Designing a helical minibinder against an archaeal ferredoxin-type protein

A phenylalanine on a loop, with an arginine two places before it and cysteines close on either side, marks the site considered here. The target is a 4Fe-4S ferredoxin-type domain-containing protein from Archaea, and the binder is a helical miniprotein of 78 residues.

The target sequence, which may be one domain of the protein: MSAGKKKFGLVFHPDKCSGCLDCEKACVKAHPSSVAAGKPRIKVSKNDGGKIKALMCVHCDSCPPSEVCPSALFEFHDEGKYWTLDEHRCFACMACIPRCPFDGVFFEGSFGVETAYSCDLCAGDPACVKACKPGALTLETHREE

The starting binder sequence: GYEEELRELMELLLSDEQRKEVFRLLRAAQSPDELNYAVRFMGQNMMRNAMALGDAEAGRRIIRAVQPVWDEIDRLRQ

The predicted pose of the binder on its target:
Amino acid sequence: MSAGKKKFGLVFHPDKCSGCLDCEKACVKAHPSSVAAGKPRIKVSKNDGGKIKALMCVHCDSCPPSEVCPSALFEFHDEGKYWTLDEHRCFACMACIPRCPFDGVFFEGSFGVETAYSCDLCAGDPACVKACKPGALTLETHREE
Amino acid sequence: GYEEELRELMELLLSDEQRKEVFRLLRAAQSPDELNYAVRFMGQNMMRNAMALGDAEAGRRIIRAVQPVWDEIDRLRQ
Repeated sequence: MSAGKKKFGLVFHPDKCSGCLDCEKACVKAHPSSVAAGKPRIKVSKNDGGKIKALMCVHCDSCPPSEVCPSALFEFHDEGKYWTLDEHRCFACMACIPRCPFDGVFFEGSFGVETAYSCDLCAGDPACVKACKPGALTLETHREE
Repeated sequence: GYEEELRELMELLLSDEQRKEVFRLLRAAQSPDELNYAVRFMGQNMMRNAMALGDAEAGRRIIRAVQPVWDEIDRLRQ
């Protein structure tokens, strides 16, 4: 069943994306208490050829960043199949950042207090999906019947 | 226990300036969130300095000593 691996979490469809960045704005708005205030947990950009790319946590079954956090701040929530990172206990060591193959763990430093941060799927109700009018972001909850 | 360990770690790993700022932040804190900020400032500066020294043992001591403080802050948020 590896090829039929259940796909939960955010899926980005670049061919449908308008580049409006409403997803980033909605994400910031959904996280008013973040240590990384004002920073989105999905980052949409355009490359040299005009291709749109999104960096985000894809909520892997096995999370390499979680394996190197010395404080074990990454938690998997089996009910909704998503990861959270407790930014309020982050020691800012940055060990997790290069371990994500999808570049979905971000780092913010401001005025001497820094944190790693990543998508938390809004506890299963992603604001970015709701804000994405063209349907370029979707939440996949199951795939196989 | 952990209070004495934290004092020892602060003496070992923080500059005089950093220690003064930690205590200023702790004295000024009026909410669990402000207390969390003070504890993050303390813990992150100690960790940064331990890493600069290559002192992995100090890093483990910091993590251990700070956990009870995080737990207490979480209780205060209840």

All structures and binding effects here are model predictions, and experiments might show something different.

At the start, that phenylalanine, target Phe91, lies against Gln44 and Met47 from the binder's third helix and Ile62, Ile63 and Val66 from its fourth. The arginine, target Arg89, meets binder Gln67, Trp70, Asp71 and Asp74, all on the fourth helix. Each round makes several mutations in the parent, meaning the best design so far, and is judged against it.

Round 1 makes N36L, I63Y and Q67W, and predicted affinity is far lower. In the parent, binder Asn36 hydrogen-bonds to the backbone of target His88, Gln67 hydrogen-bonds to target Arg89, and Ile63 rests against target Pro70 and Phe91. The variant cannot be placed reliably on the target, so lost hydrogen bonds and excess bulk are only possible explanations.

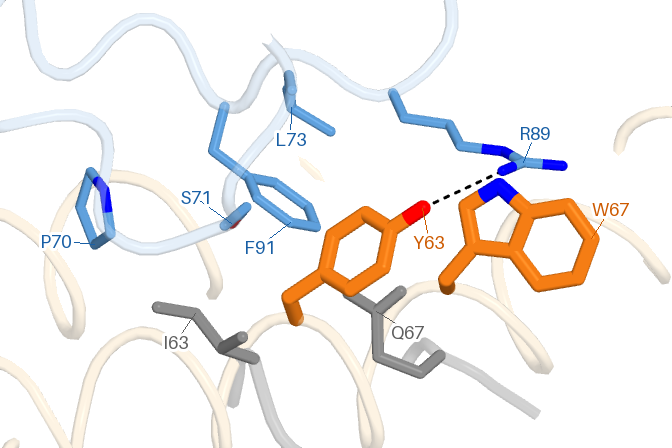
Binder I63Y and Q67W, with old side chains in gray and new ones in orange, beside target Pro70, Arg89 and Phe91 in blue. Each close-up shows one of several predicted models, with close polar atoms joined by dashes; the text goes by what most predictions agree on, which may be fewer bonds.

Round 2 combines N36E, I63F and W70M, a set predicted to destabilize the complex greatly. It puts a ring where binder Ile63 meets target Pro70 and removes the tryptophan that lies along target Arg89. No dependable binding arrangement emerges, so the three effects cannot be separated.

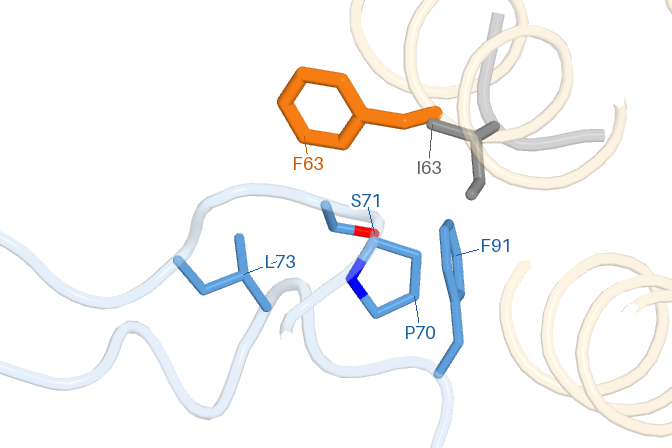
Binder I63F near target Pro70, Ser71, Leu73 and Phe91.

In round 3, I63M and W70Y give much lower predicted affinity, again without a trustworthy structure. All three variants so far replace binder Ile63 with something longer or larger. Room beside target Pro70 and Phe91 may be limited, although each variant also alters a partner of target Arg89.

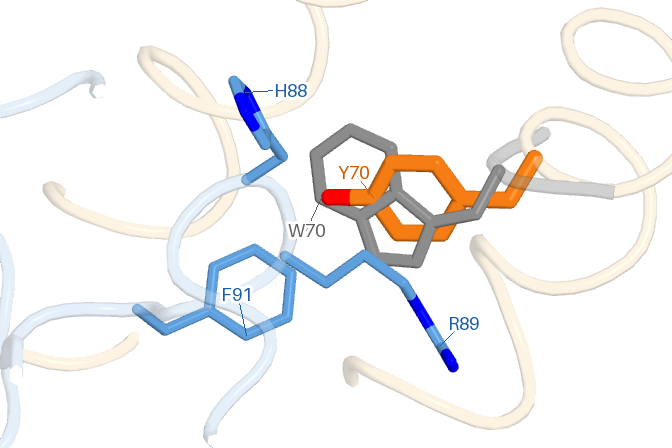
Binder W70Y beside target His88, Arg89 and Phe91.

Round 4 pairs Q44A with D74Y and is predicted to destabilize the complex severely. Binder Gln44 hydrogen-bonds to the backbone of target Cys90 and Glu114, linking two stretches of the target chain, while binder Asp74 forms a salt bridge with target Arg89. Alanine has no amide and tyrosine no negative charge. Either loss could matter, and the variant's position is too uncertain to say which does.

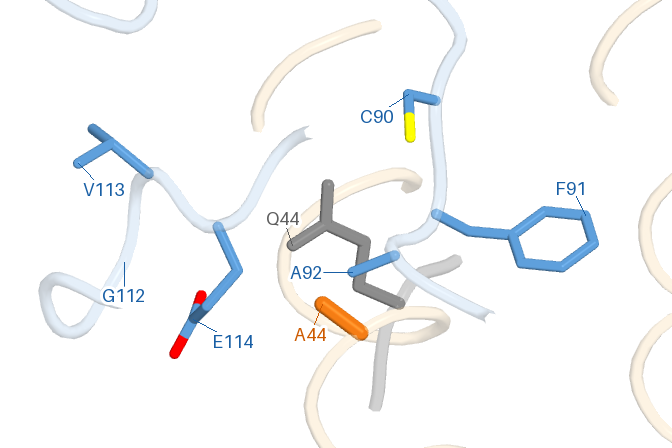
Binder Q44A among target Cys90, Phe91, Ala92 and Glu114.

With N36D, Y37N and I62M in round 5, predicted affinity is lower. Binder Asp36 only grazes target His88, losing the hydrogen bond that asparagine makes, and Asn37 gives up the tyrosine's contact with target Val113. Binder Met62 still touches target Phe91, so the two third-helix mutations seem the likelier cause.

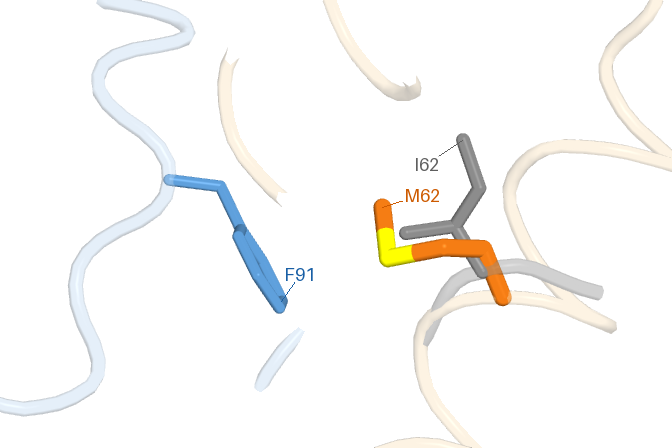
Binder I62M next to target Phe91.

Round 6 introduces R40E, I63P and V66I, and predicted affinity is essentially unchanged. Binder Glu40 keeps contact with target His88 but not Val35. Binder Pro63 sits against target Pro70, Ser71 and Phe91, and Ile66 stays on that same phenylalanine, while binder Gln67 and Asp71 let go of target Arg89. Proline usually strains a helix, so its tolerance here hints that compactness counts at position 63. The starting design remains the parent.

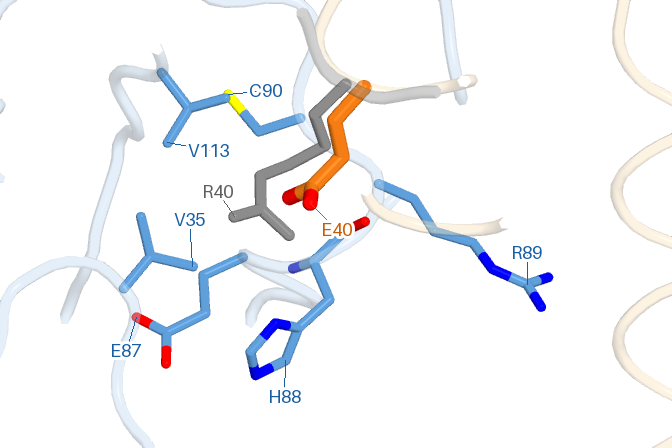
Binder R40E with target Val35, Glu87, His88 and Val113.

Round 7 tries R40N, Q44A and I63P, which lower predicted affinity sharply and leave no reliable model of the complex. Since Pro63 is tolerated in round 6, suspicion falls on the other two. Both variants containing Q44A fare badly, which suggests, without isolating it, a need for the hydrogen bonds between binder Gln44 and the target backbone.

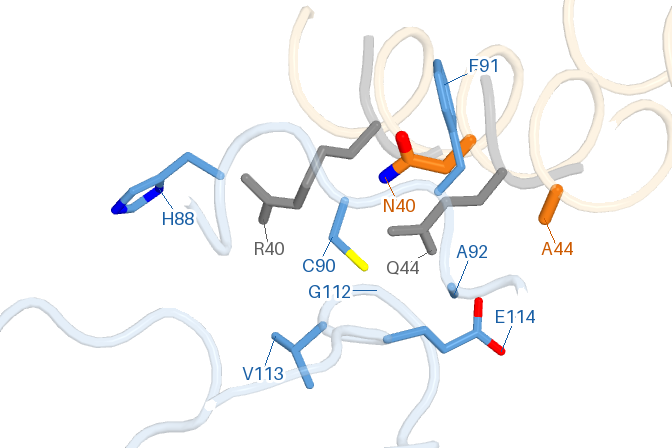
Binder R40N and Q44A facing target His88, Cys90, Phe91 and Glu114.

Round 8 makes E11K, N36E and I73V, and together they are predicted to stabilize the complex. Binder Glu36 trades the hydrogen bond to target His88 for a salt bridge with target Arg89 and lies against both residues, despite the like charge of target Asp86 nearby. Glutamate is one carbon longer than the aspartate of round 5, which may supply the reach. Its presence in round 2 shows that it cannot rescue every combination.

Binder Val73 just brushes target Arg89, and Lys11, on the first helix, has no lasting contact with the target. Binder Arg40 gains a hydrogen bond to the backbone of target His88, while Gln67 and Asp71 release target Arg89. All three mutations pass into the new parent.

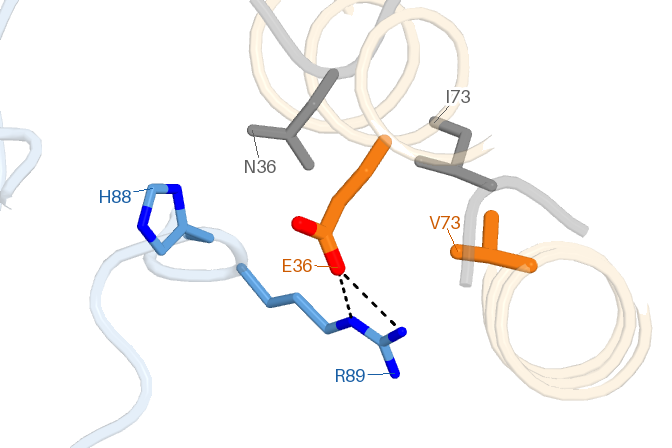
Binder N36E and I73V beside target His88 and Arg89.

In round 9, R40H and R77V leave predicted affinity far lower. Binder His40 keeps the bond to the backbone of target His88, but loses the arginine's bond to target Glu114 and its contacts with target Val35 and Arg89. R77V removes a positive charge near target Arg89, which ought to be harmless or helpful electrostatically. Position 40 is thus the more plausible cause, though valine is also a poor helix former.

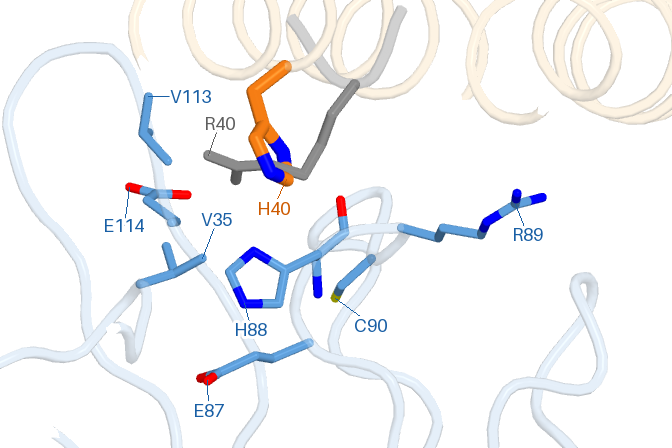
Binder R40H among target Val35, His88, Arg89, Val113 and Glu114.

Round 10 brings R40Q and W70F, and predicted affinity is higher. Binder Gln40 hydrogen-bonds to the backbone of target Glu87 and Cys90, in place of the arginine's bonds to target His88 and Glu114. An amide can both donate and accept hydrogen bonds, which suits exposed loop backbone.

The shorter side chain may also let the third helix settle closer: binder Tyr37 and Phe41 gain contact with target Val113, and Tyr37 bonds to the backbone of target Phe111. Binder Phe70 covers target Arg89 and Phe91, as the tryptophan does. Both mutations are carried forward and share the credit.

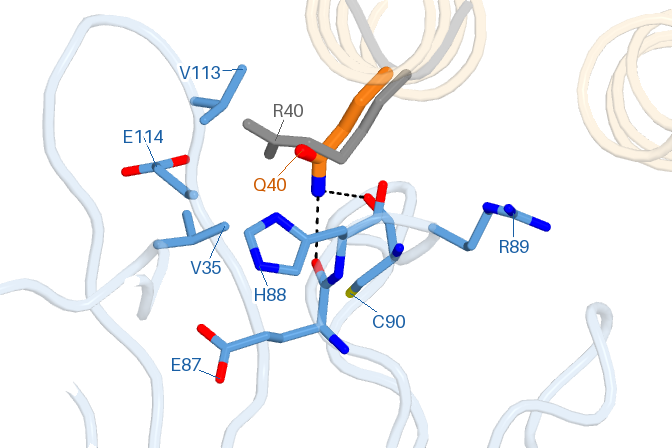
Binder R40Q with target Glu87, His88, Cys90 and Val113.

The mutations of round 11, M46L, M47Y and A65V, are predicted to stabilize the complex. Where binder Met47 touches only target Phe91, Tyr47 spans target Phe91 and Cys93, and binder Met51 gives up its own contact with that cysteine. Neither Leu46 nor Val65 steadily touches the target. Aromatic packing is an attractive explanation, but those two could also help by supporting the binder's fold. This variant becomes the parent.

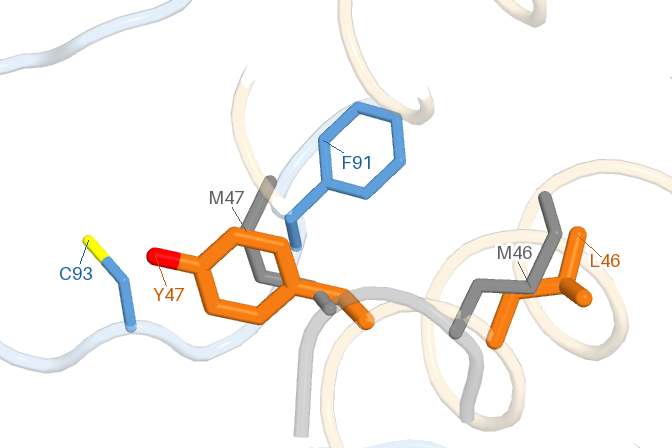
Binder M47Y and M46L, shown with target Phe91 and Cys93.

Round 12 makes the reversions Q40R and Y47M, and predicted affinity falls steeply. Binder Arg40 returns to target Val35 and His88, abandoning the backbone of target Glu87 and Cys90, and Met47 does not reach target Cys93. Binder Glu36 also loses its salt bridge and Tyr37 its hydrogen bond, suggesting that contacts along the third helix depend on one another.

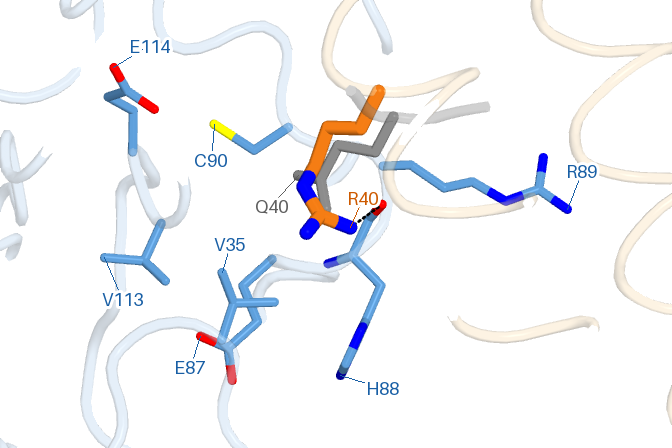
Binder Q40R near target Val35, Glu87, His88 and Cys90.

Round 13 tests E36I, F41Y and D74W, which are predicted to destabilize the complex greatly. In the parent, binder Glu36 and Asp74 both form salt bridges with target Arg89, and Phe41 lies on target Gly112 and Val113. Replacing both acids with hydrophobic residues would leave the arginine without either charged partner, although no credible structure is available to check this.

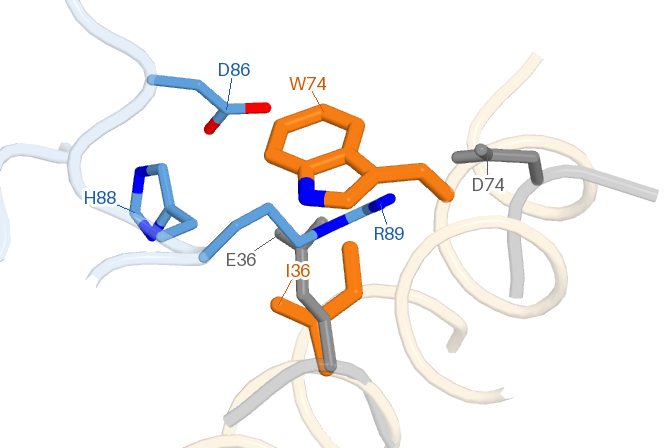
Binder D74W and E36I near target Asp86, His88 and Arg89, with the variant laid onto the parent's pose.

For F41L, G43F and F70M in round 14, predicted affinity is much lower. Two binder rings disappear, one from target Gly112 and Val113 and one from target Arg89 and Phe91. A new ring replaces binder Gly43, which lies at the very edge of contact with target Phe91. Crowding there is plausible, but the variant's placement is unresolved.

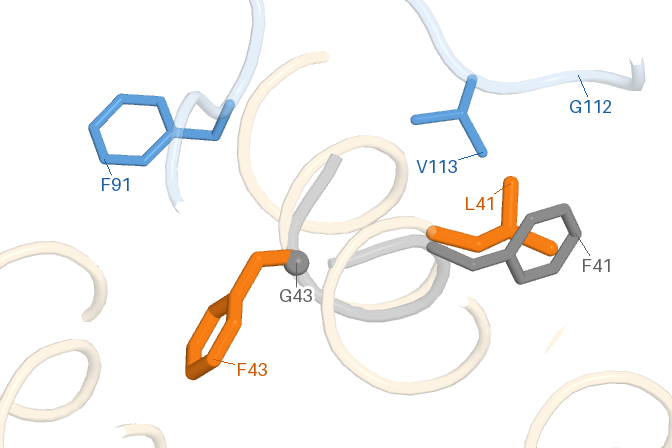
Binder F41L and G43F beside target Phe91, Gly112 and Val113.

Round 15, with Q40R, F41Y and I63F, is predicted to destabilize the complex strongly. As in round 12, binder Arg40 lacks the glutamine's two backbone bonds, and the Glu36 salt bridge and Tyr37 hydrogen bond vanish too. Binder Tyr41 holds no steady contact. Binder Phe63 does find room against target Pro70, Ser71 and Phe91, but perhaps only by shifting the binder, since its Gln67 and Asp71 return to target Arg89.

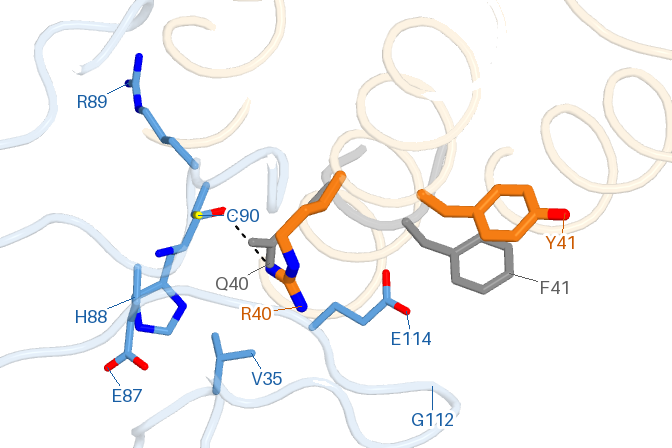
Binder Q40R and F41Y with target Val35, His88, Cys90 and Gly112.

In round 16, Y37N and Y47W make predicted affinity far lower. Binder Asn37 preserves the bond to the backbone of target Phe111 but no longer covers target Val113. Binder Trp47 stays on target Phe91 while exchanging target Cys93 for Pro70, and the salt bridge from binder Glu36 is lost. Too little hydrophobic surface at 37 and too large a ring at 47 may both contribute.

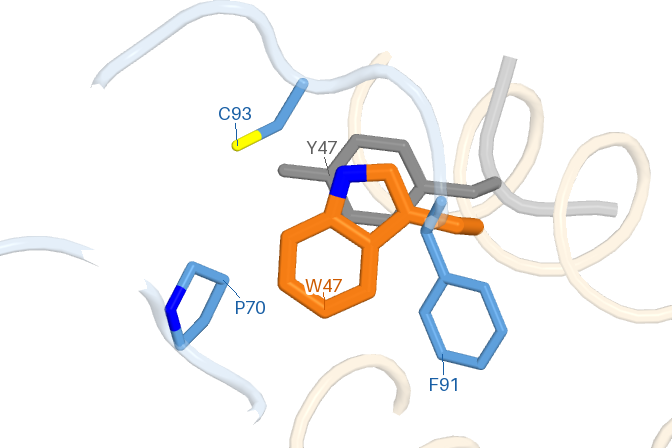
Binder Y47W among target Pro70, Phe91 and Cys93.

Round 17 makes Y37L, F41I and F70Y, and predicted affinity stays about level. Binder Leu37 lacks the tyrosine's hydrogen bond but rests on target Phe111 and Val113, Ile41 keeps target Val113, and Tyr70 keeps target Arg89 though not Phe91. The salt bridge from binder Arg48 to target Glu114 also goes. Hydrophobic contact may be enough at 37 and 41, and the tolerance of Tyr70 casts more suspicion on I63M in round 3, albeit in a different parent. These mutations are not kept.

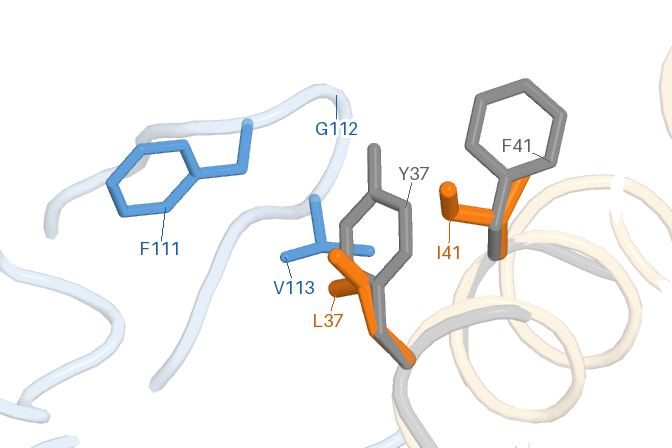
Binder Y37L and F41I against target Phe111, Gly112 and Val113.

The best design overall is the one from round 11, with far higher predicted affinity than the start and a confidently modelled interface. It carries E11K, N36E, R40Q, M46L, M47Y, A65V, W70F and I73V.

Its sequence: GYEEELRELMKLLLSDEQRKEVFRLLRAAQSPDELEYAVQFMGQNLYRNAMALGDAEAGRRIIRVVQPVFDEVDRLRQ

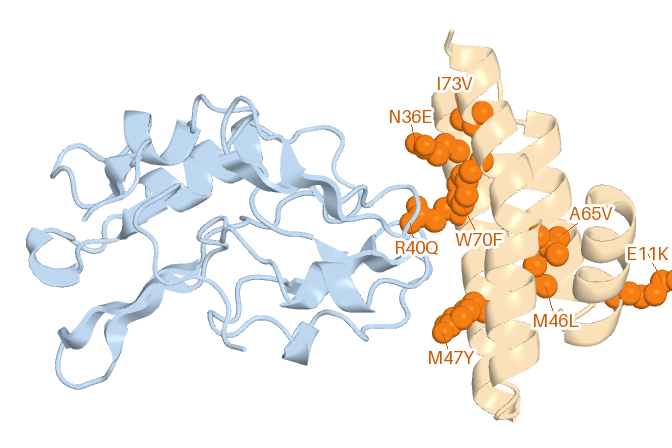
The whole final complex, with the target pale blue, the binder pale orange and the side chains that differ from the start as orange spheres.

The predictions favor a binder that surrounds target Phe91 with closely fitted side chains: tyrosine at 47, compact hydrophobic residues at 63 and 66, and an aromatic ring at 70, phenylalanine in the best design. They favor glutamines at binder positions 40 and 44 to hydrogen-bond with the target backbone, and Glu36 and Asp74 to pair with target Arg89. Binder positions 37 and 41 do best with hydrophobic surface against target Val113, which need not be aromatic.

The predictions argue against alanine at binder position 44, arginine or histidine in place of Gln40, asparagine at 37, tyrosine at 41, methionine at 70, hydrophobic replacements for the two acids, and added bulk at 43, at 63 or beyond tyrosine at 47. Because the mutations come in groups, each of these preferences is an inference from combinations.